Engineer: The target is a DUF1398 domain-containing protein from Betaproteobacteria. Its site spans an N-terminal helix, a later helix and a neighbouring loop.

The target sequence: MNLTVRDVIEKCAHESHTGILTFPEVLGRLIEVGVESYFVDYRDQSTTYYLSNTDAHRVAMPMLPIEMPNAFNKDGVISAIRGAQSDRLRYPEFLELTMSAGCIGYIVWIAGRHVSYYGRRGEVHVEHFPSE

The starting minibinder: SEERLRRAIELSYQADFLIALLKVAKKRFFKKYGKDPEKFRRKYEKFFRALERIIEEIEELLQ

Folding the sequences together gives this model.
């Protein structure tokens, strides 16, 4: 992987996690360097970015020890998503709330223009990008 | 070296995110249990130790 591309991804992850960039800004930066999807894995404590050229880059992501219940509370996941979209929740709060709702991670499908949120038993909630 | 600088930057990103997580956790902890910094520090000791180790490693890399 090109070191410049790796540096852009790592900086983008940092700025996303600390609230400097909005989600659309994150997507724009990732598209520019060839990222087509990424997986935020709460249990592995990482985000893995997948490029269209088949390269992958894993960024470590410390997580608080929040219990992830067996039950998937879809309404809780949706509530957290709406809070983040309206700027009522910062990213650390979003992580805590989705973990508490039984979410174990999510995949952002940039080319597919949706996010898939997963539960421990393979439950899936799909959030489509705004059409604007 | 350039390699050491890249590693130090990576570690600084991890430290910043860990601090952001701890700030949210502190706000919720104090709201629920009252302002008790010592109890909060004990409950999250693992993360404070992780932060200290990250800072020490950055200092070693930058000499």
């Amino acid at each position: 992987m090109n070191l410049t591309v790796r540096d852009v991804i790592e900086k983008c992850a940092h700025e996303s996690h600390t609230g400097i960039l909005t989600f659309p800004e994150v997507l724009g930066r990732l598209i520019e360097v060839g990222v087509e999807s990424y997986f935020v894995d709460y249990r592995d404590q990482s985000t893995t970015y997948y490029l269209s050229n088949t390269d992958a880059h894993r960024v470590a992501m410390p997580m608080l020890p929040i219990e992830m219940p067996n039950a998937f509370n879809k309404d809780g996941v949706i509530s957290a998503i709406r809070g983040a979209q309206s700027d009522r929740l910062r990213y650390p709060e979003f992580l805590e709330l989705t973990m508490s709702a039984g979410c174990i991670g999510y995949i952002v499908w940039i080319a597919g223009r949706h996010v898939s949120y997963y539960g421990r038993r393979g439950e899936v909630h799909v959030e489509h990008f705004p059409s604007e | 070296s350039e390699e050491r600088l890249r590693r130090a930057i990576e570690l600084s990103y991890q430290a910043d995110f860990l601090i952001a997580l701890l700030k949210v956790a502190k706000k919720r902890f104090f709201k629920k249990y009252g302002k008790d910094p010592e109890k909060f520090r004990r409950k999250y000791e693992k993360f404070f130790r992780a932060l200290e180790r990250i800072i020490e490693e950055i200092e070693e890399l930058l000499q």

How do they meet?

Analyst: All structures and outcomes here are computed predictions, not measurements. The binder's first helix runs past target Asp7, Glu10, His14 and His17 toward Pro92 and Glu96. Both binder helices touch the target loop around Pro62 and Leu64. Each mutant is made from the best design so far and compared with it.

Engineer: What does p.Arg6Gln + p.Gln14Trp do?

Analyst: Predicted affinity falls. Binder Arg6 has a salt bridge to target Asp7 that glutamine cannot reproduce, while Gln14 only grazes target Ala60 and Pro62, where tryptophan might be crowded. The mutant has no reliable pose, so either edit could be responsible.

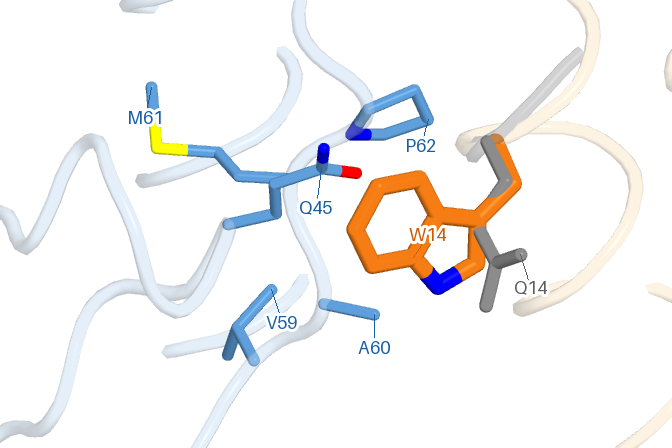
Edit p.Gln14Trp overlaid on the earlier pose near target Ala60 and Pro62, with the old side chain gray, the new orange and target residues blue. Each close-up shows one of several predicted models, with close polar atoms joined by dashes; some don't hold up in repeat predictions, and the text doesn't count them.

Engineer: And p.Phe17Asn + p.Val24Leu?

Analyst: This pair lowers predicted affinity. Binder Phe17 nestles among target His17, Met61, Pro62, Tyr91 and Leu95, and binder Val24 meets target Pro92 and Glu93. Small, polar asparagine probably suits that largely hydrophobic patch poorly, but the new placement is uncertain and leucine may contribute.

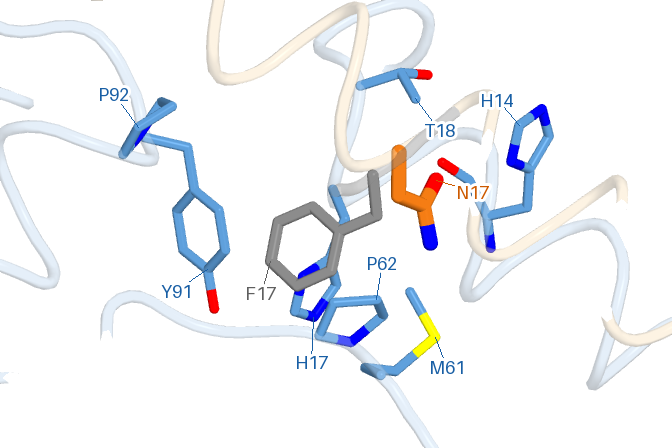
Edit p.Phe17Asn near target His17, Met61, Pro62 and Tyr91.

Engineer: How does p.Glu10Gln fare?

Analyst: Predicted affinity rises, making this the best design so far. Binder Glu10 sits close to target Glu10, pairing two negative charges. Glutamine has similar reach without the charge, and it packs against and hydrogen-bonds to that glutamate, likely turning repulsion into attraction. Binder Tyr44 also gains contact with target Pro65.

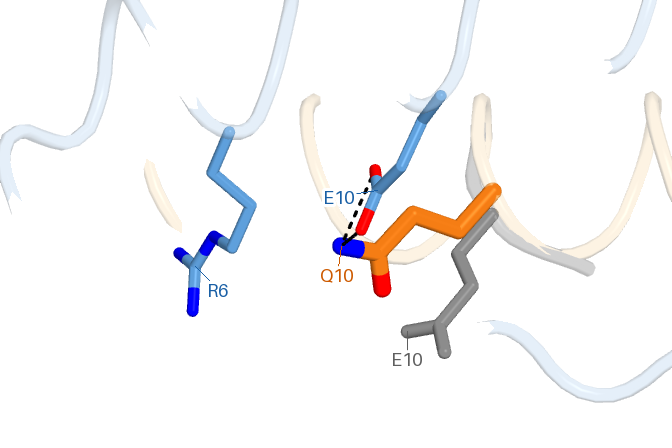
Edit p.Glu10Gln beside target Arg6 and Glu10.

Engineer: With that carried forward, what about p.Tyr13Phe + p.Asp16Glu?

Analyst: Predicted affinity falls steeply. Binder Tyr13 lies against target Glu10, Lys11 and His14, and binder Asp16 touches the same histidine. Removing the hydroxyl or lengthening the acid could upset this polar patch, though no dependable pose shows how.

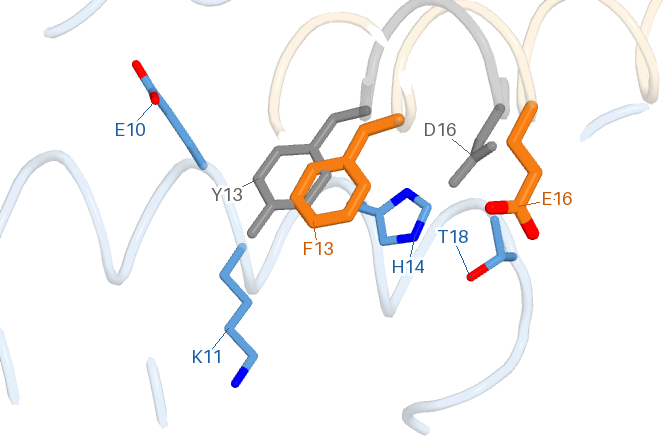
Edits p.Tyr13Phe + p.Asp16Glu near target Glu10, Lys11 and His14.

Engineer: What comes of p.Gln10His + p.Tyr13Gly?

Analyst: A fall in predicted affinity, with no clear docking arrangement. The binder gives up the glutamine that bonds to target Glu10, along with the whole tyrosine side chain. Glycine also tends to destabilize helices, another possible cost.

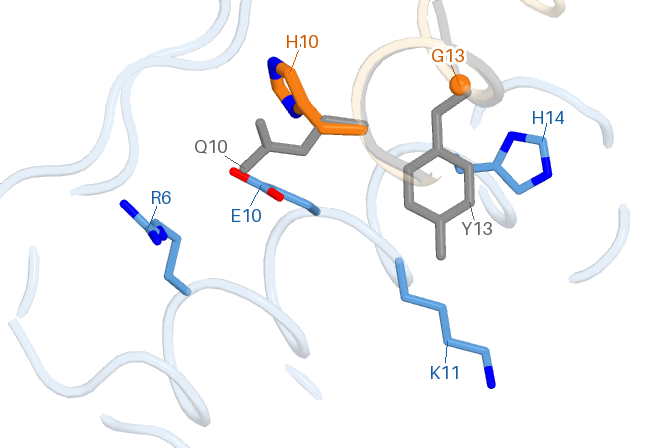
Edits p.Gln10His + p.Tyr13Gly overlaid on the earlier pose near target Glu10 and His14.

Engineer: And p.Gln14Asp + p.Phe17Glu?

Analyst: Predicted affinity falls, and the binder cannot be placed reliably. Both edits put acids near the target stretch from Ala60 to Pro62. Burying charge where the phenylalanine ring fits is probably costly, although the pair does not isolate that effect.

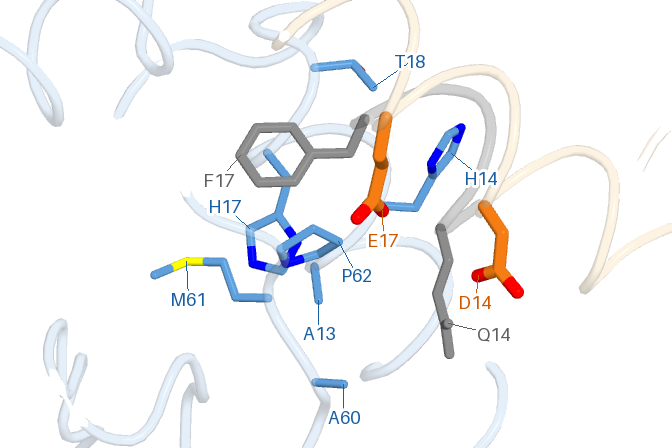
Edits p.Gln14Asp + p.Phe17Glu near target His17, Ala60, Met61 and Pro62.

Engineer: What happens with p.Arg6Val + p.Tyr13Phe?

Analyst: There is a large fall in predicted affinity. Valine cannot replace binder Arg6's salt bridge to target Asp7, and binder position 13 again lacks its hydroxyl. Both losses are plausible causes, but the new contacts are unresolved.

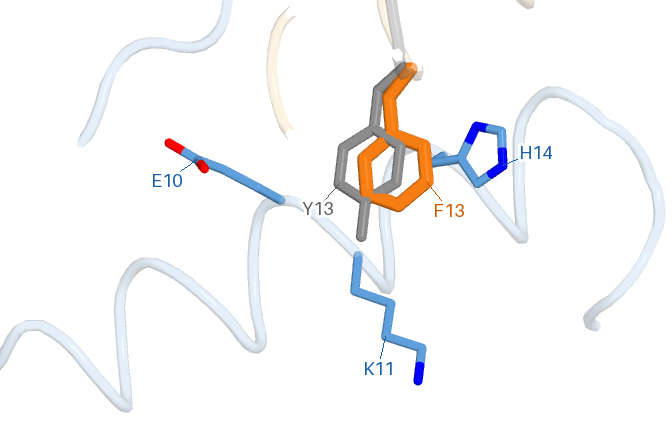
Edit p.Tyr13Phe overlaid on the earlier pose near target Glu10, Lys11 and His14.

Engineer: How about p.Tyr13Trp + p.Val24Asn?

Analyst: Predicted affinity falls sharply, leaving no trustworthy pose. Tryptophan may be too broad for the tyrosine's place, while asparagine puts a polar group where valine rests against target Pro92, and is less suited to a helix.

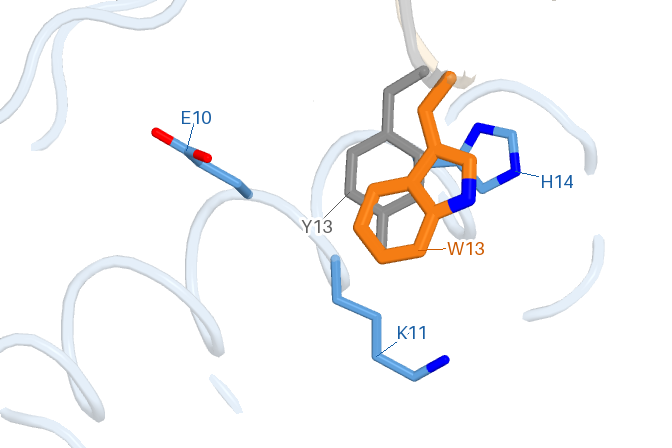
Edit p.Tyr13Trp beside target Glu10, Lys11 and His14.

Engineer: And p.Tyr13Arg + p.Leu18Glu?

Analyst: Here too, predicted affinity falls a long way. Arginine replaces a ring with positive charge near target Lys11, and glutamate replaces a leucine touching target Pro62. Either could be a mismatch, but the complex is too uncertain to say.

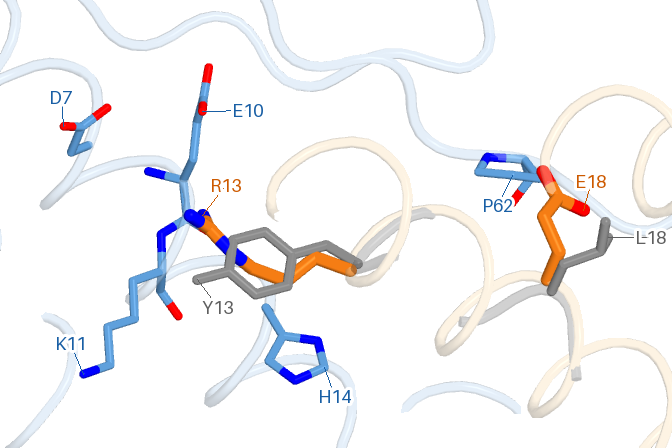
Edits p.Tyr13Arg + p.Leu18Glu overlaid on the earlier pose near target Lys11, His14 and Pro62.

Engineer: What does p.Tyr13Leu do alone?

Analyst: It brings a steep fall in predicted affinity, with no settled pose. This isolates binder position 13: being hydrophobic and helix-friendly is not enough. Target Glu10, Lys11 and His14 seem to prefer tyrosine's flat ring and polar tip.

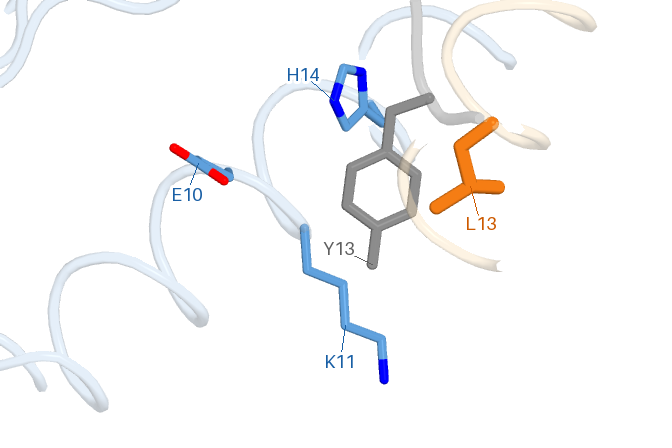
Edit p.Tyr13Leu beside target Glu10, Lys11 and His14.

Engineer: What about p.Phe17Met + p.Leu18Tyr?

Analyst: Predicted affinity rises, and both edits enter the best design so far. Methionine keeps contact with target His17, Met61 and Pro62, and trades Tyr91 and Leu95 for His14. Tyrosine touches target Pro62, as leucine does. Binder Gln14 now hydrogen-bonds to the target's Ala60 backbone, and binder Asp16 to target His14. Binder Ala20 reaches target Thr18, while binder Phe47 leaves target Met63. Flexible methionine may let the helix settle better, but neither edit can take sole credit.

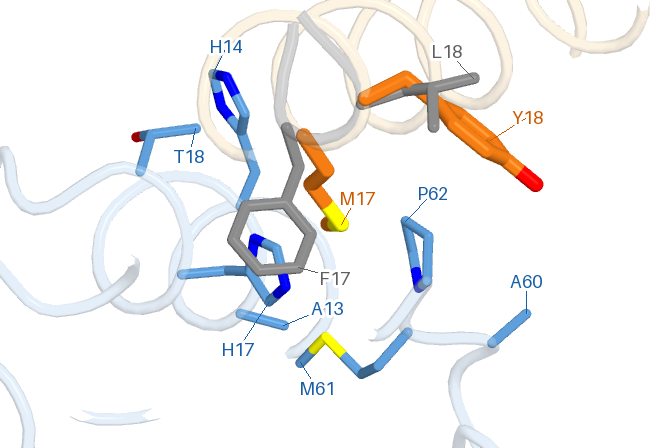
Edits p.Phe17Met + p.Leu18Tyr near target His14, His17, Met61 and Pro62.

Engineer: And p.Tyr18Leu + p.Leu21His?

Analyst: Predicted affinity rises again, so this becomes the best design so far. Binder Leu21 offers only packing, against target His17, Pro62, Met63, Leu64 and Pro92. Histidine keeps most of that and adds hydrogen bonds to target His17 and the Pro62 backbone. The restored binder Leu18 merely brushes the loop, and binder Gln14 loses its backbone bond, though binder Tyr44 gains contact with target Leu64. Satisfying polar groups amid the packing is a likely benefit, but the edits are not separated.

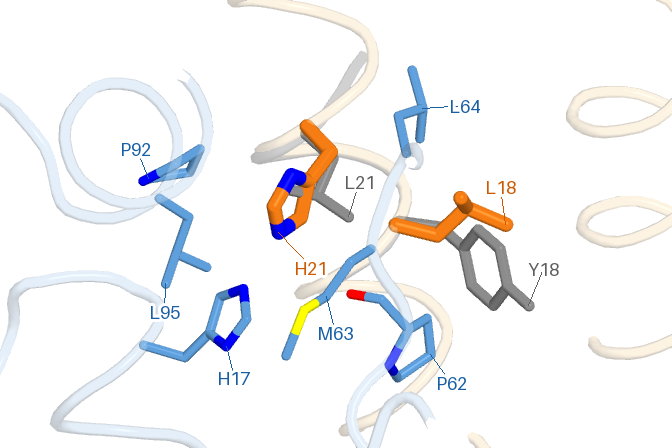
Edits p.Tyr18Leu + p.Leu21His near target His17, Pro62, Leu64 and Pro92.

Engineer: How does p.His21Val + p.Leu22Phe compare?

Analyst: Its predicted affinity falls. Valine still touches the target loop but loses both hydrogen bonds and the packing on target His17 and Pro92. Phenylalanine finds no lasting partner, where leucine skims target Leu64. Gains elsewhere, including a salt bridge from binder Lys27 to target Glu93, apparently do not compensate.

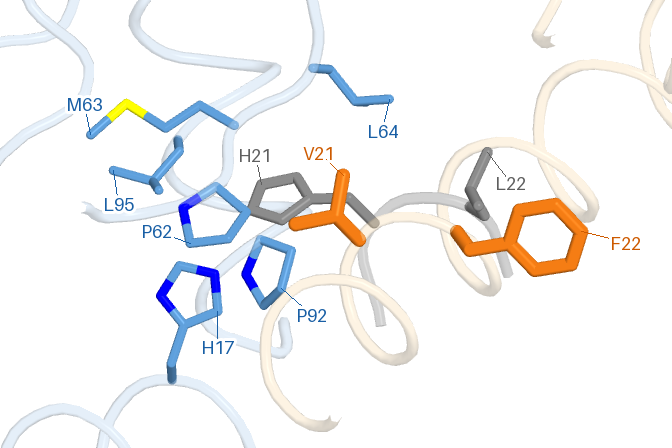
Edits p.His21Val + p.Leu22Phe near target His17, Pro62 and Leu64.

Engineer: And p.Met17Ile?

Analyst: Predicted affinity falls. Isoleucine retains target His14, His17 and Pro62 but misses Met61. Binder His21 also stops packing against target His17, although binder Ala20 picks up target Thr18. Methionine's longer, unbranched chain probably reaches where isoleucine cannot.

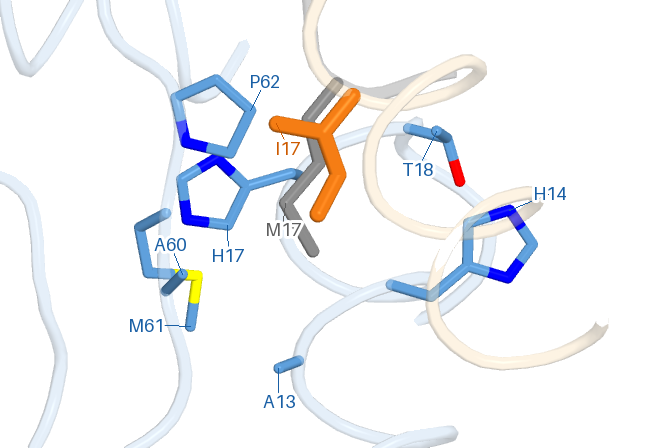
Edit p.Met17Ile among target His14, His17, Met61 and Pro62.

Engineer: What follows from p.Lys23Glu + p.Lys26Glu?

Analyst: A rise in predicted affinity, and both edits join the best design so far. Neither lysine has a consistent target partner. Binder Glu23 now forms a salt bridge with target Arg90, while binder Glu26 stays unengaged. The bridge is the likeliest explanation, though the shift in overall charge could also help.

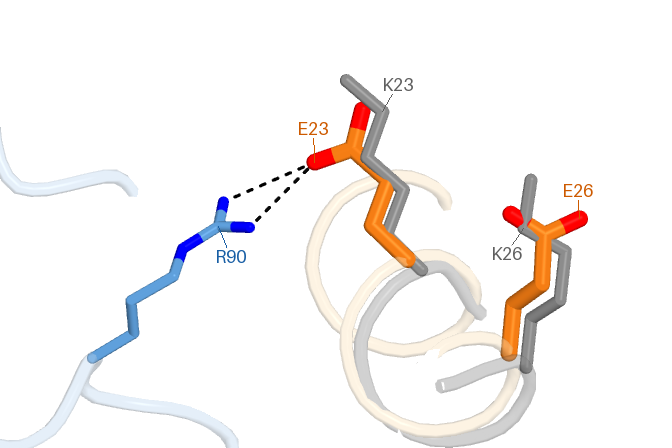
Edits p.Lys23Glu + p.Lys26Glu with target Arg90.

Engineer: What about p.His21Asp?

Analyst: Predicted affinity holds about level, so histidine stays. Aspartate keeps the hydrogen bond to target His17 and contact with Leu64, but gives up the backbone bond and the other packing. Binder Arg28 gains packing on target Glu96, while binder Met17 loses target Ala13. This suggests that the bond to target His17 matters more than bulk.

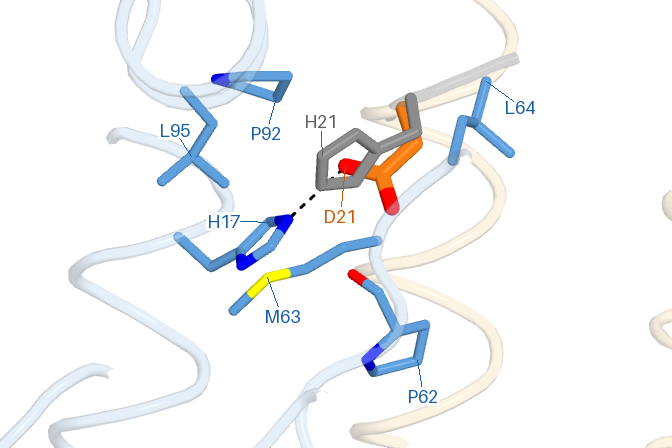
Edit p.His21Asp near target His17, Pro62 and Leu64.

Engineer: And p.His21Arg + p.Arg28Ala?

Analyst: Predicted affinity falls heavily. The new arginine lies against target Met63, Leu64 and Pro92 without either of histidine's hydrogen bonds. Alanine removes the salt bridge to target Glu96, and binder Glu23 loses its bridge to target Arg90. Together these losses probably outweigh a new bridge from binder Lys27 to target Glu93.

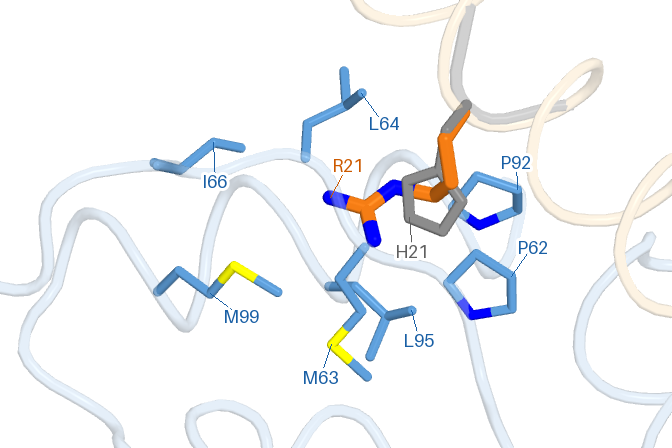
Edit p.His21Arg near target Met63, Leu64 and Pro92.

Engineer: How does p.Tyr13Ser + p.Tyr44Gln turn out?

Analyst: Predicted affinity falls. Serine touches and hydrogen-bonds to target His14 but no longer reaches Glu10 or Lys11. On the binder's second helix, glutamine keeps only a trace of tyrosine's contact with target Leu64. Binder Arg6 also loses its bridge to target Asp7. Reduced coverage at either spot could explain the result.

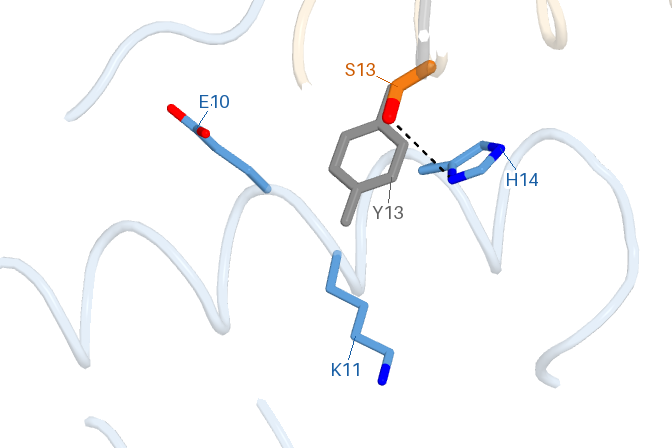
Edit p.Tyr13Ser beside target Glu10, Lys11 and His14.

Engineer: And p.His21Phe?

Analyst: The fall in predicted affinity is large, and no credible pose emerges. Phenylalanine is bigger than histidine and its ring cannot make the hydrogen bonds to target His17 and Pro62, so aromatic character alone appears insufficient.

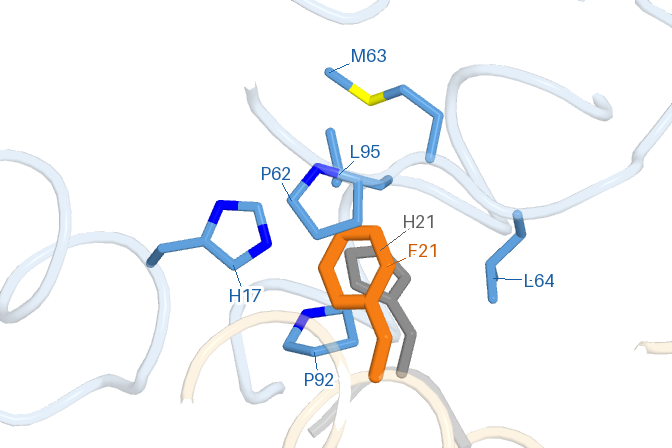
Edit p.His21Phe near target His17, Pro62 and Pro92.

Engineer: Which design is best overall?

Analyst: The one carrying p.Glu10Gln + p.Phe17Met + p.Leu21His + p.Lys23Glu + p.Lys26Glu. Its predicted affinity is far above the starting design's, and its interface is modelled with confidence.

Its sequence: SEERLRRAIQLSYQADMLIAHLEVAEKRFFKKYGKDPEKFRRKYEKFFRALERIIEEIEELLQ

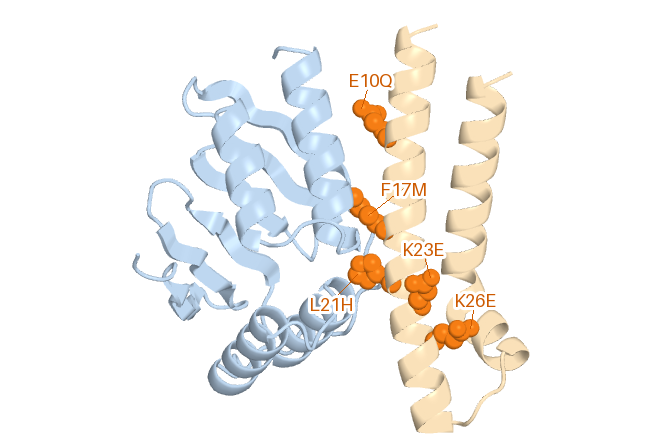
The whole final complex, with the target pale blue, the binder pale orange and side chains that differ from the start as orange spheres.

Engineer: So what does this target want from a binder?

Analyst: The predictions favor a helix centred on binder positions 13, 17 and 21. They prefer tyrosine at 13, across target Glu10, Lys11 and His14; a long hydrophobic side chain such as methionine at 17, reaching target Met61; and a hydrogen-bond partner for target His17 at 21, either histidine or aspartate.

Around that core, they favor neutral glutamine at binder position 10, facing target Glu10, and complementary charges: binder Arg6, Glu23 and Arg28 opposite target Asp7, Arg90 and Glu96. Binder Tyr44 and Phe47 cover the target loop around Leu64.

They argue against an acid at binder position 10, replacing Tyr13, isoleucine at 17 and phenylalanine at 21. Less certainly, since those edits come in pairs, they also disfavor polar residues at 17, valine or arginine at 21, and removing the salt-bridging arginines.